# Fitting a nanobody to the acidic and oily surface of HigA

The target was HigA, the antitoxin of a HigAB toxin-antitoxin module from Chitinophagaceae. Its largely helical site mixes acidic side chains with methionines and other oily residues, so a binder must cover nonpolar surface without leaving nearby charges buried and unpaired. All structures and binding effects described here came from calculation, not experiment.

Target sequence, possibly one domain of the protein: MEHITSKKMYHETMAEIEAIMAKGSANLTPEDDEKLDRLSEAVEIWEAKHYPMPMKPDFKTVIYHVMITNGFNQTQLSEELRISKAYLSGLLKGSKNPNLDIVKSLHNRFHLDGNMLLDCV

Starting nanobody: QVKLEESGGGSVQTGGSLRLTCAASGRTSSNKVMGWFRQAPGKEREFVSGINLKYGYTGYADSVKGRFTISRDNAKNTVDLQMNSLKPEDTAIYYCAAAVLYVDYSDIGRYLYWGQGTQVTVSS

Modelled complex:
């Protein structure tokens, strides 16, 4: 199965899925079904790292999502983001505010949408 | 192809409860989100509730928050909607829907598969 490696490739894959869906479920061929399965799985893998969250999450929800989708505990995530455990704990409790560096790190390392991240701060 | 089949609809008095079940069959592994929508006579189909099948995150329309609970059983390929404290304004045909992408639960145009609907009637 294809592996999505860029935001450009992600958008191209999404357009392909949408073209298949536009036929309507009653008009899908077995080949369409197989392609839809392959492409949706590729999209799922890519989105698990970036954000498939509903609506406008708060910042701690974004952090929990990253931990869950990557199998990280707080220690592991603090290491991935190159921040202290104390700072991460404060972000989760609401006693610390996110700064631009952590927003950039989430965007760059986990491919989360920058506009969504900025809406959370 | 995915087939969705709703069950559990019926008539109940104001304040009562019903539990709807949506059973999915076919190529269900591609489903990412399932949702419940409803349509009252003379109205547009509207979002009720949705669930992310992988992580279990849920969403609800404001009009049902605190009264309705969506849940999933991935082993059975079912999604349930527990409806408590029912009101006459909840009277509608309830539809189960499935999307193959992780999408805003309320975005009706992003759901590819739909059930045929089950009637819920709440009398005074």
């Amino acid at each position: 199965m294809e592996h999505i490696t860029s935001k450009k490739m992600y958008h191209e894959t999404m357009a392909e899925i949408e073209a298949i869906m536009a036929k309507g479920s009653a008009n899908l061929t077995p080949e369409d079904d197989e392609k839809l399965d392959r492409l949706s799985e590729a999209v799922e893998i890519w989105e698990a790292k970036h954000y498939p969250m509903p609506m406008k999450p708060d910042f701690k929800t974004v952090i929990y999502h990253v931990m869950i989708t990557n199998g990280f505990n707080q220690t592991q995530l603090s290491e991935e983001l190159r921040i202290s455990k104390a700072y991460l704990s404060g972000l989760l409790k609401g006693s610390k505010n996110p700064n631009l560096d952590i927003v950039k790190s989430l965007h760059n390392r986990f491919h989360l949408d920058g506009n969504m991240l900025l809406d959370c701060v | 192809q995915v087939k969705l089949e709703e069950s559990g609809g019926g008539s109940v008095q104001t304040g009562g409860s019903l539990r709807l079940t949506c059973a999915a069959s076919g190529r269900t592994s591609s489903n990412k989100v399932m949702g419940w929508f409803r349509q009252a006579p003379g109205k547009e189909r509207e979002f009720v509730s949705g669930i992310n099948l992988k992580y279990g995150y849920t969403g609800y329309a404001d009009s049902v928050k605190g009264r309705f609970t969506i849940s999933r059983d991935n082993a059975k390929n079912t999604v349930d909607l527990q409806m408590n404290s029912l009101k006459p304004e909840d009277t509608a045909i309830y539809y189960c829907a499935a999307a193959v992408l992780y999408v805003d639960y309320s975005d009706i145009g992003r759901y590819l598969y739909w059930g045929q609907g089950t009637q819920v009637t709440v009398s005074s």

Numbering runs sequentially along each chain, not by an antibody scheme. Every mutation was made in the binder, and each variant was built on the running best and compared with it.

At the start, the binder's R27 and R110 formed salt bridges with target D37 and E18, respectively, while its K32 and K54 both paired with target E44. Leucines in CDR3 covered target M14, I17 and M21.

## T to Y at position 58

Changing T to Y at position 58 gave a predicted gain and became the running best. This CDR2 threonine had made no steady contact, whereas tyrosine packed against target H65, plausibly helped by its longer reach. The pose also shifted, bringing binder Y57 against target M55 and K56.

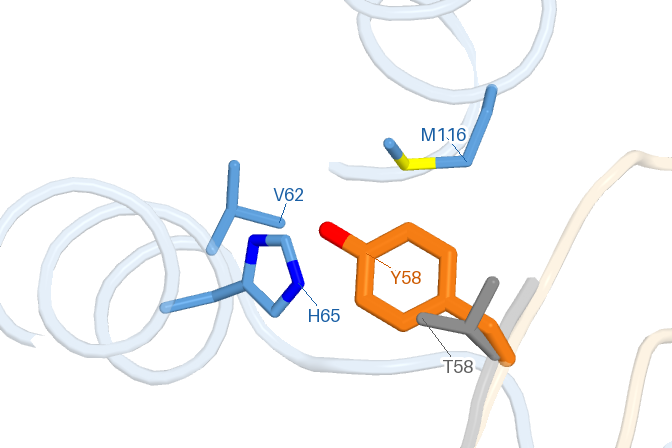
T to Y at position 58 near target V62, H65 and M116, with the old side chain gray, the new one orange and target residues blue. In every panel, a dashed line is a polar contact in that particular model; the text follows the consensus of the predictions, so the two can differ.

## G to L at position 59 and V to L at position 100

Leucines at 59 in CDR2 and 100 in CDR3 were computed to be strongly unfavorable and were dropped. G59 had made no steady contact, and V100 only grazed target M21 and S40. The variant could not be placed reliably, so crowding from the added bulk was only a guess.

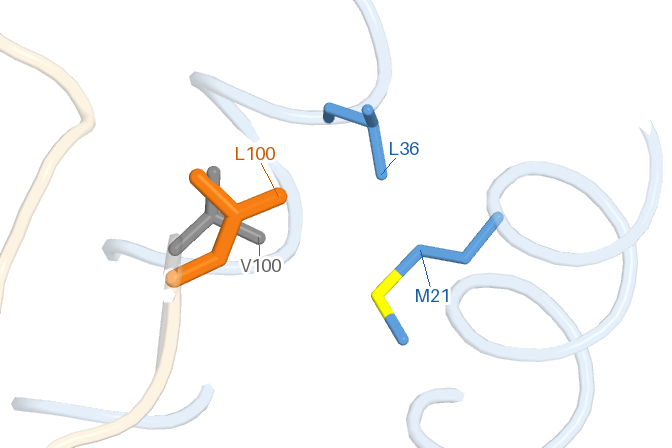
V to L at position 100, beside target M21 and L36.

## L to M at position 112

With L to M at position 112 in CDR3, the modelled interaction got weaker, so leucine stayed. Both side chains rested on target M21, S25 and L28. The contacts did not explain the loss, though flexible methionine may cost more to hold in place.

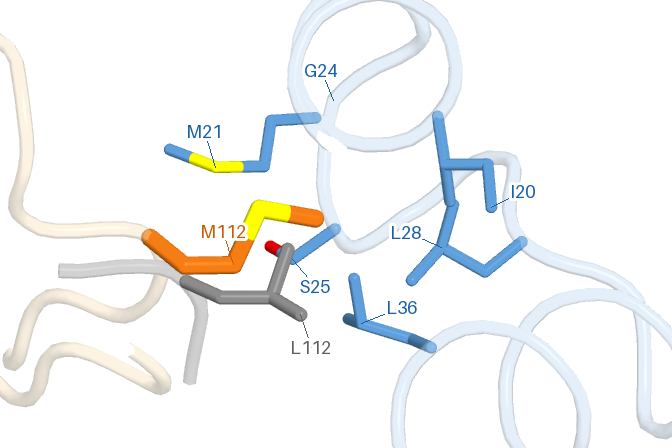
L to M at position 112, among target M21, S25, L28 and L36.

## L to W at position 112 and Y to R at position 113

Combining W112 and R113 in CDR3 brought a large predicted loss and no dependable pose, and neither was kept. L112 had covered the target's M21 patch, with Y113 against target S25. Tryptophan may have been too bulky, or arginine a poor substitute for the ring.

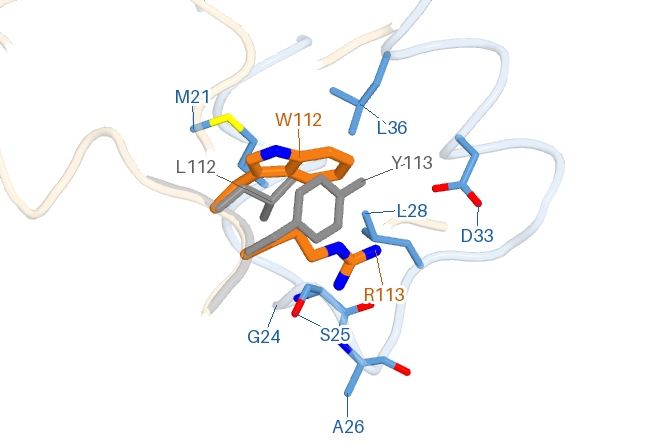
L to W at position 112 and Y to R at position 113, near target M21, S25 and L28.

## Y to K at position 105 and R to N at position 110

The variant with K105 and N110, both in CDR3, was far less likely to bind, by the model, and was discarded. Its placement was uncertain. It gave up both a ring on target M55 and the charge paired with target E18, and either could have mattered.

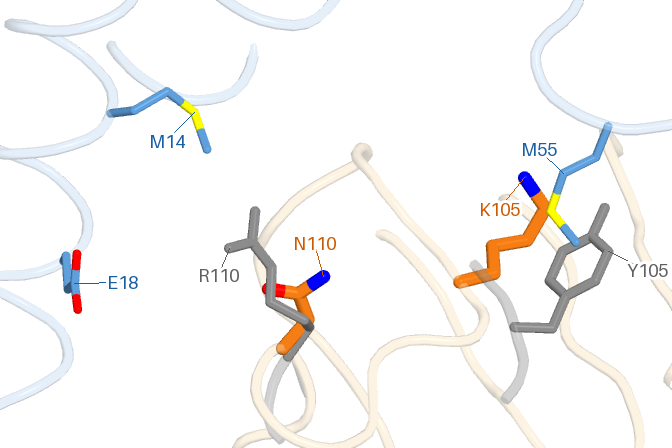
Y to K at position 105 and R to N at position 110, with target M14, E18 and M55.

## L to M at position 101 and R to L at position 110

Introducing M101 and L110 in CDR3 greatly weakened the modelled interaction, leaving the running best unchanged. L101 had nestled among target M14, I17, S40 and V43, which methionine might fit less well. Leucine at 110 could not pair with target E18. No trustworthy pose emerged to test either explanation.

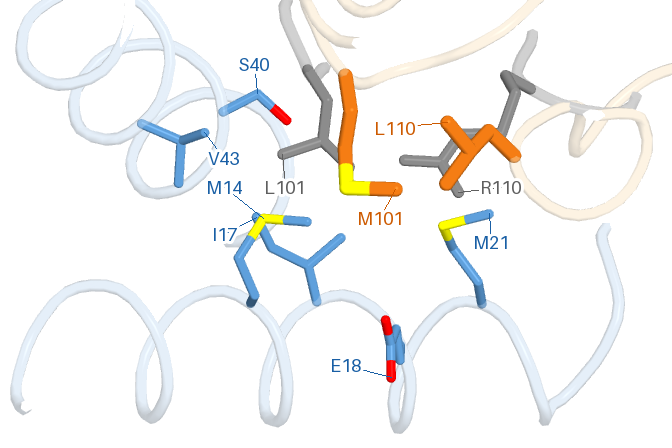
L to M at position 101 and R to L at position 110, near target M14, I17, E18 and V43.

## Y to K at position 57 and R to F at position 110

A large predicted loss followed K57 in CDR2 with F110 in CDR3, and the pair was set aside without a reliable pose. Y57 had lain across target M55, K56, P57 and M116. Position 110 had again lost its charge, but always alongside another mutation, so its role remained unproven.

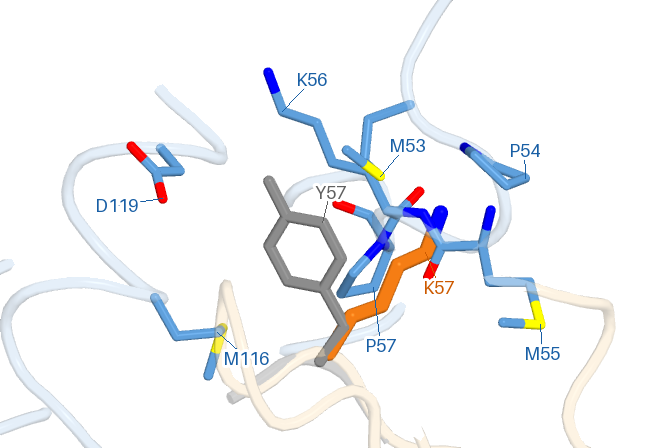
Y to K at position 57, beside target M55, K56, P57 and M116.

## Y to L at position 105

Alone, Y to L at position 105 was computed to be unfavorable, and tyrosine was retained. Its ring had packed on target M55, while the leucine variant found no convincing placement. Oiliness alone apparently could not replace tyrosine's flat shape or hydroxyl.

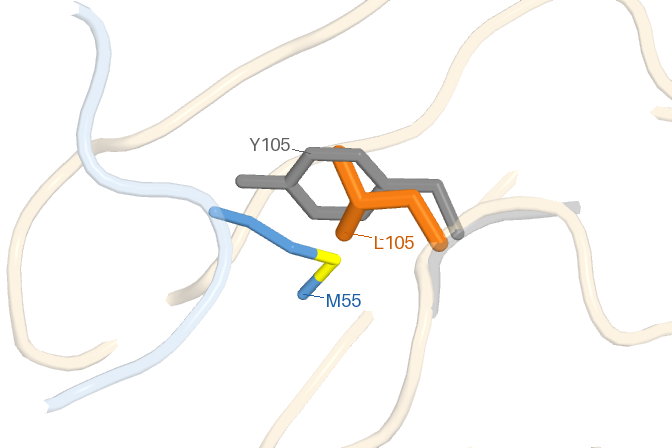
Y to L at position 105, next to target M55.

## N to T at position 52 and Y to R at position 57

T52 and R57 in CDR2 left predicted binding about the same and were not adopted. N52 had brushed target M53, while threonine packed on target M55. Arginine kept the tyrosine's packing partners, adding a salt bridge to target D119 and a hydrogen bond to the backbone of target M53. The cost of stripping water from charged groups may have offset these additions.

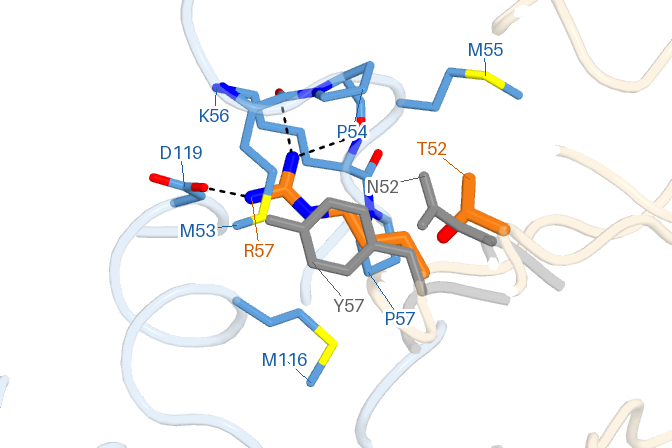
N to T at position 52 and Y to R at position 57, near target M53, M55 and D119.

## V to I at position 103 and R to K at position 110

With I103 and K110 in CDR3, the modelled interaction got stronger, making this the running best. Isoleucine only grazed target M55, as valine had, and binder Y57 gained packing on target M53. Lysine kept the positive charge but hardly touched target E18, so that salt bridge was evidently dispensable. These contacts did not clearly explain the gain.

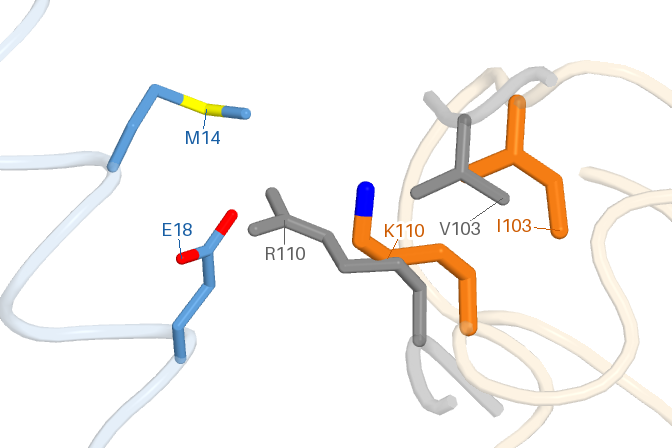
V to I at position 103 and R to K at position 110, with target M14 and E18.

## Y to T at position 58 and I to V at position 103

Restoring T58 and V103 produced a predicted loss, so Y58 and I103 stayed. Y58, by then only brushing target T61, gave way to a threonine that skimmed target H111, L112 and D113. Valine lost the faint contact with target M55, and binder L101 left target S40. The larger side chains may have helped indirectly by positioning the loops.

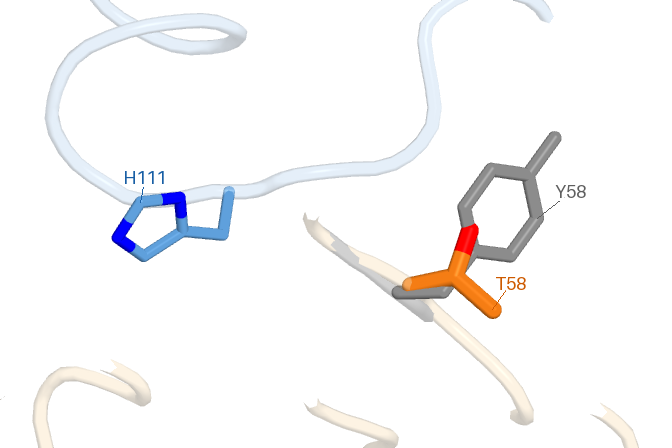
Y to T at position 58, near target H111.

## V to A at position 33 and Y to T at position 105

A33 in CDR1 with T105 in CDR3 was less likely to bind, by the model, and was not kept. Neither residue at 33 steadily touched the target. Threonine lost the packing on target M55 and the pose shifted, consistent with a preference for tyrosine at 105, though A33 may have contributed.

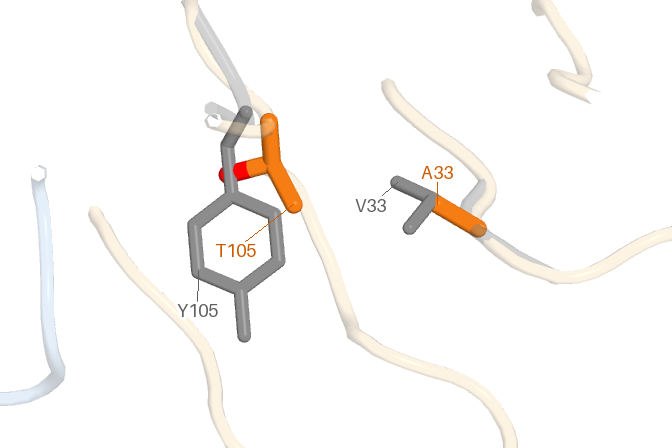
V to A at position 33 and Y to T at position 105, with no target residue close enough to draw.

## K to G at position 54 and V to G at position 100

Glycines at 54 in CDR2 and 100 in CDR3 were computed to be highly unfavorable and were dropped. They removed a salt bridge to target E44 and packing on target L36, respectively. Glycine may also have loosened the loops, and no pose was reliable.

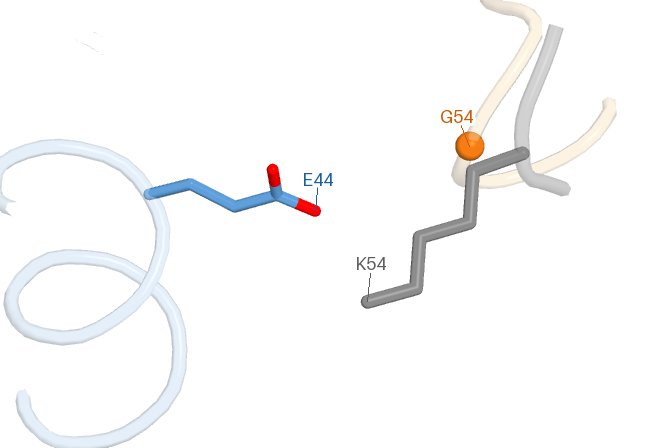
K to G at position 54, beside target E44.

## R to D at position 27 and S to I at position 30

D27 and I30 in CDR1 caused a large predicted loss, with no secure placement, and the running best stood. R27 had packed on target D33 and paired with target D37, which S30 lightly touched. Aspartate probably repelled these acids, and isoleucine could offer them no side-chain hydrogen bond.

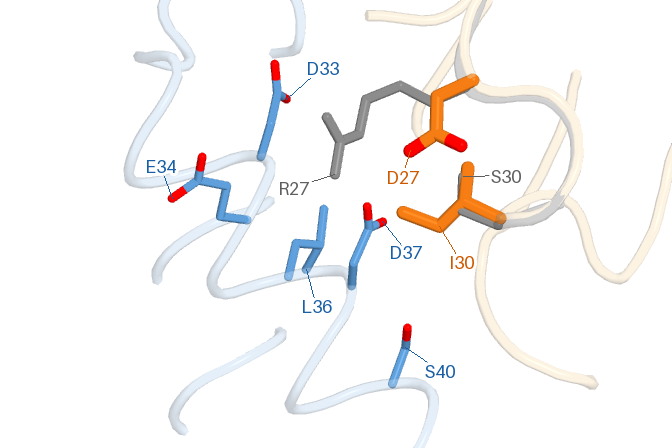
R to D at position 27 and S to I at position 30, facing target D33, E34 and D37.

## N to L at position 31 and Y to H at position 102

L31 in CDR1 with H102 in CDR3 was more likely to bind, by the model, and became the running best. Neither residue at 31 made steady contact. Histidine preserved tyrosine's hydrogen bond and packing with target E44 and added target M53, which binder Y57 relinquished. The smaller polar ring may have fitted better, but L31 could have helped indirectly.

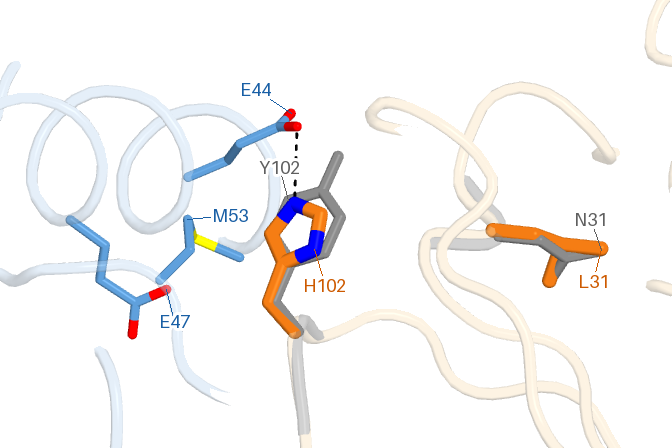
N to L at position 31 and Y to H at position 102, with target E44, E47 and M53.

## G to L at position 59 and V to L at position 100, revisited

This time L59 and L100 were computed to be favorable and were carried forward. L59 grazed target R109, where glycine had made no steady contact, and L100 packed on target L36 as valine had. The pose shifted: binder N52 hydrogen-bonded to the backbone of target T69 and binder Y55 met target H65, while binder Y57 left target M55. The intervening mutations at 31, 102, 103 and 110 presumably made this arrangement accessible, so a mutation's value can depend on its background.

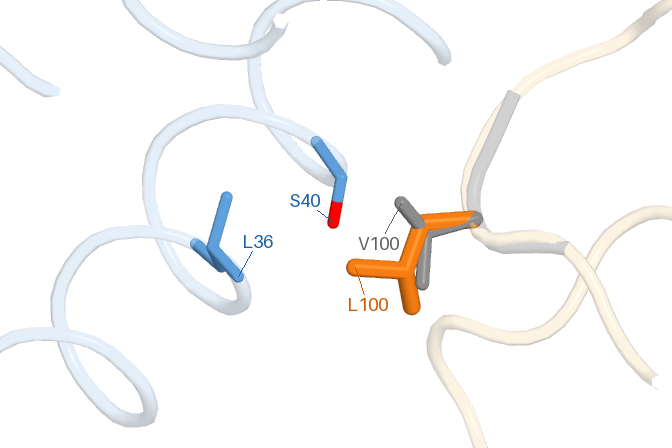
V to L at position 100, beside target L36 and S40.

## What the predictions favor against HigA

That last variant was the overall best, a large predicted gain over the start, with a moderately confident interface.

Final nanobody: QVKLEESGGGSVQTGGSLRLTCAASGRTSSLKVMGWFRQAPGKEREFVSGINLKYGYYLYADSVKGRFTISRDNAKNTVDLQMNSLKPEDTAIYYCAAALLHIDYSDIGKYLYWGQGTQVTVSS

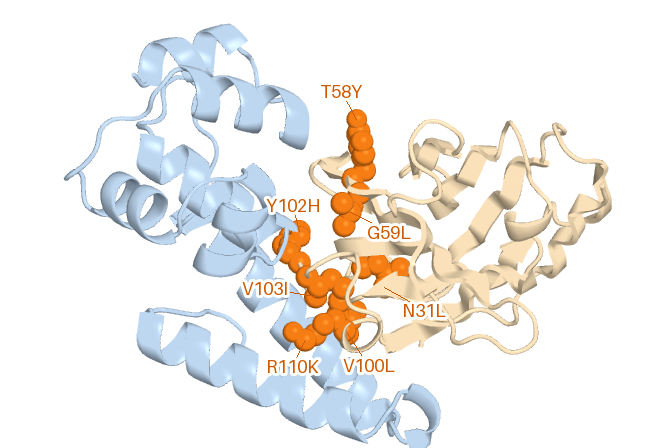
The final complex, with the target pale blue, the binder pale orange and side chains that differ from the start as orange spheres.

The predictions favored leucines on the target's oily surface: binder L100 on L36, L101 on M14 and I17, and L112 on M21, S25 and L28. The target's acids suited positive or hydrogen-bonding partners, with binder K32, K54 and H102 around E44 and binder S30 at D37.

Tyrosines covered the rest, offering both packing and hydrogen bonds. Binder Y55 and Y57 met target H65 and T69, Y58 engaged target R109 and H111, and Y105 bonded to target T69 and N70. Several of these partners changed with the pose, so they deserve caution.

The clearest things to avoid were methionine at 112 and leucine at 105, each a predicted loss alone. Paired mutations argued more tentatively against an acid at 27, glycines at 54 and 100, tryptophan at 112 and an uncharged residue at 110.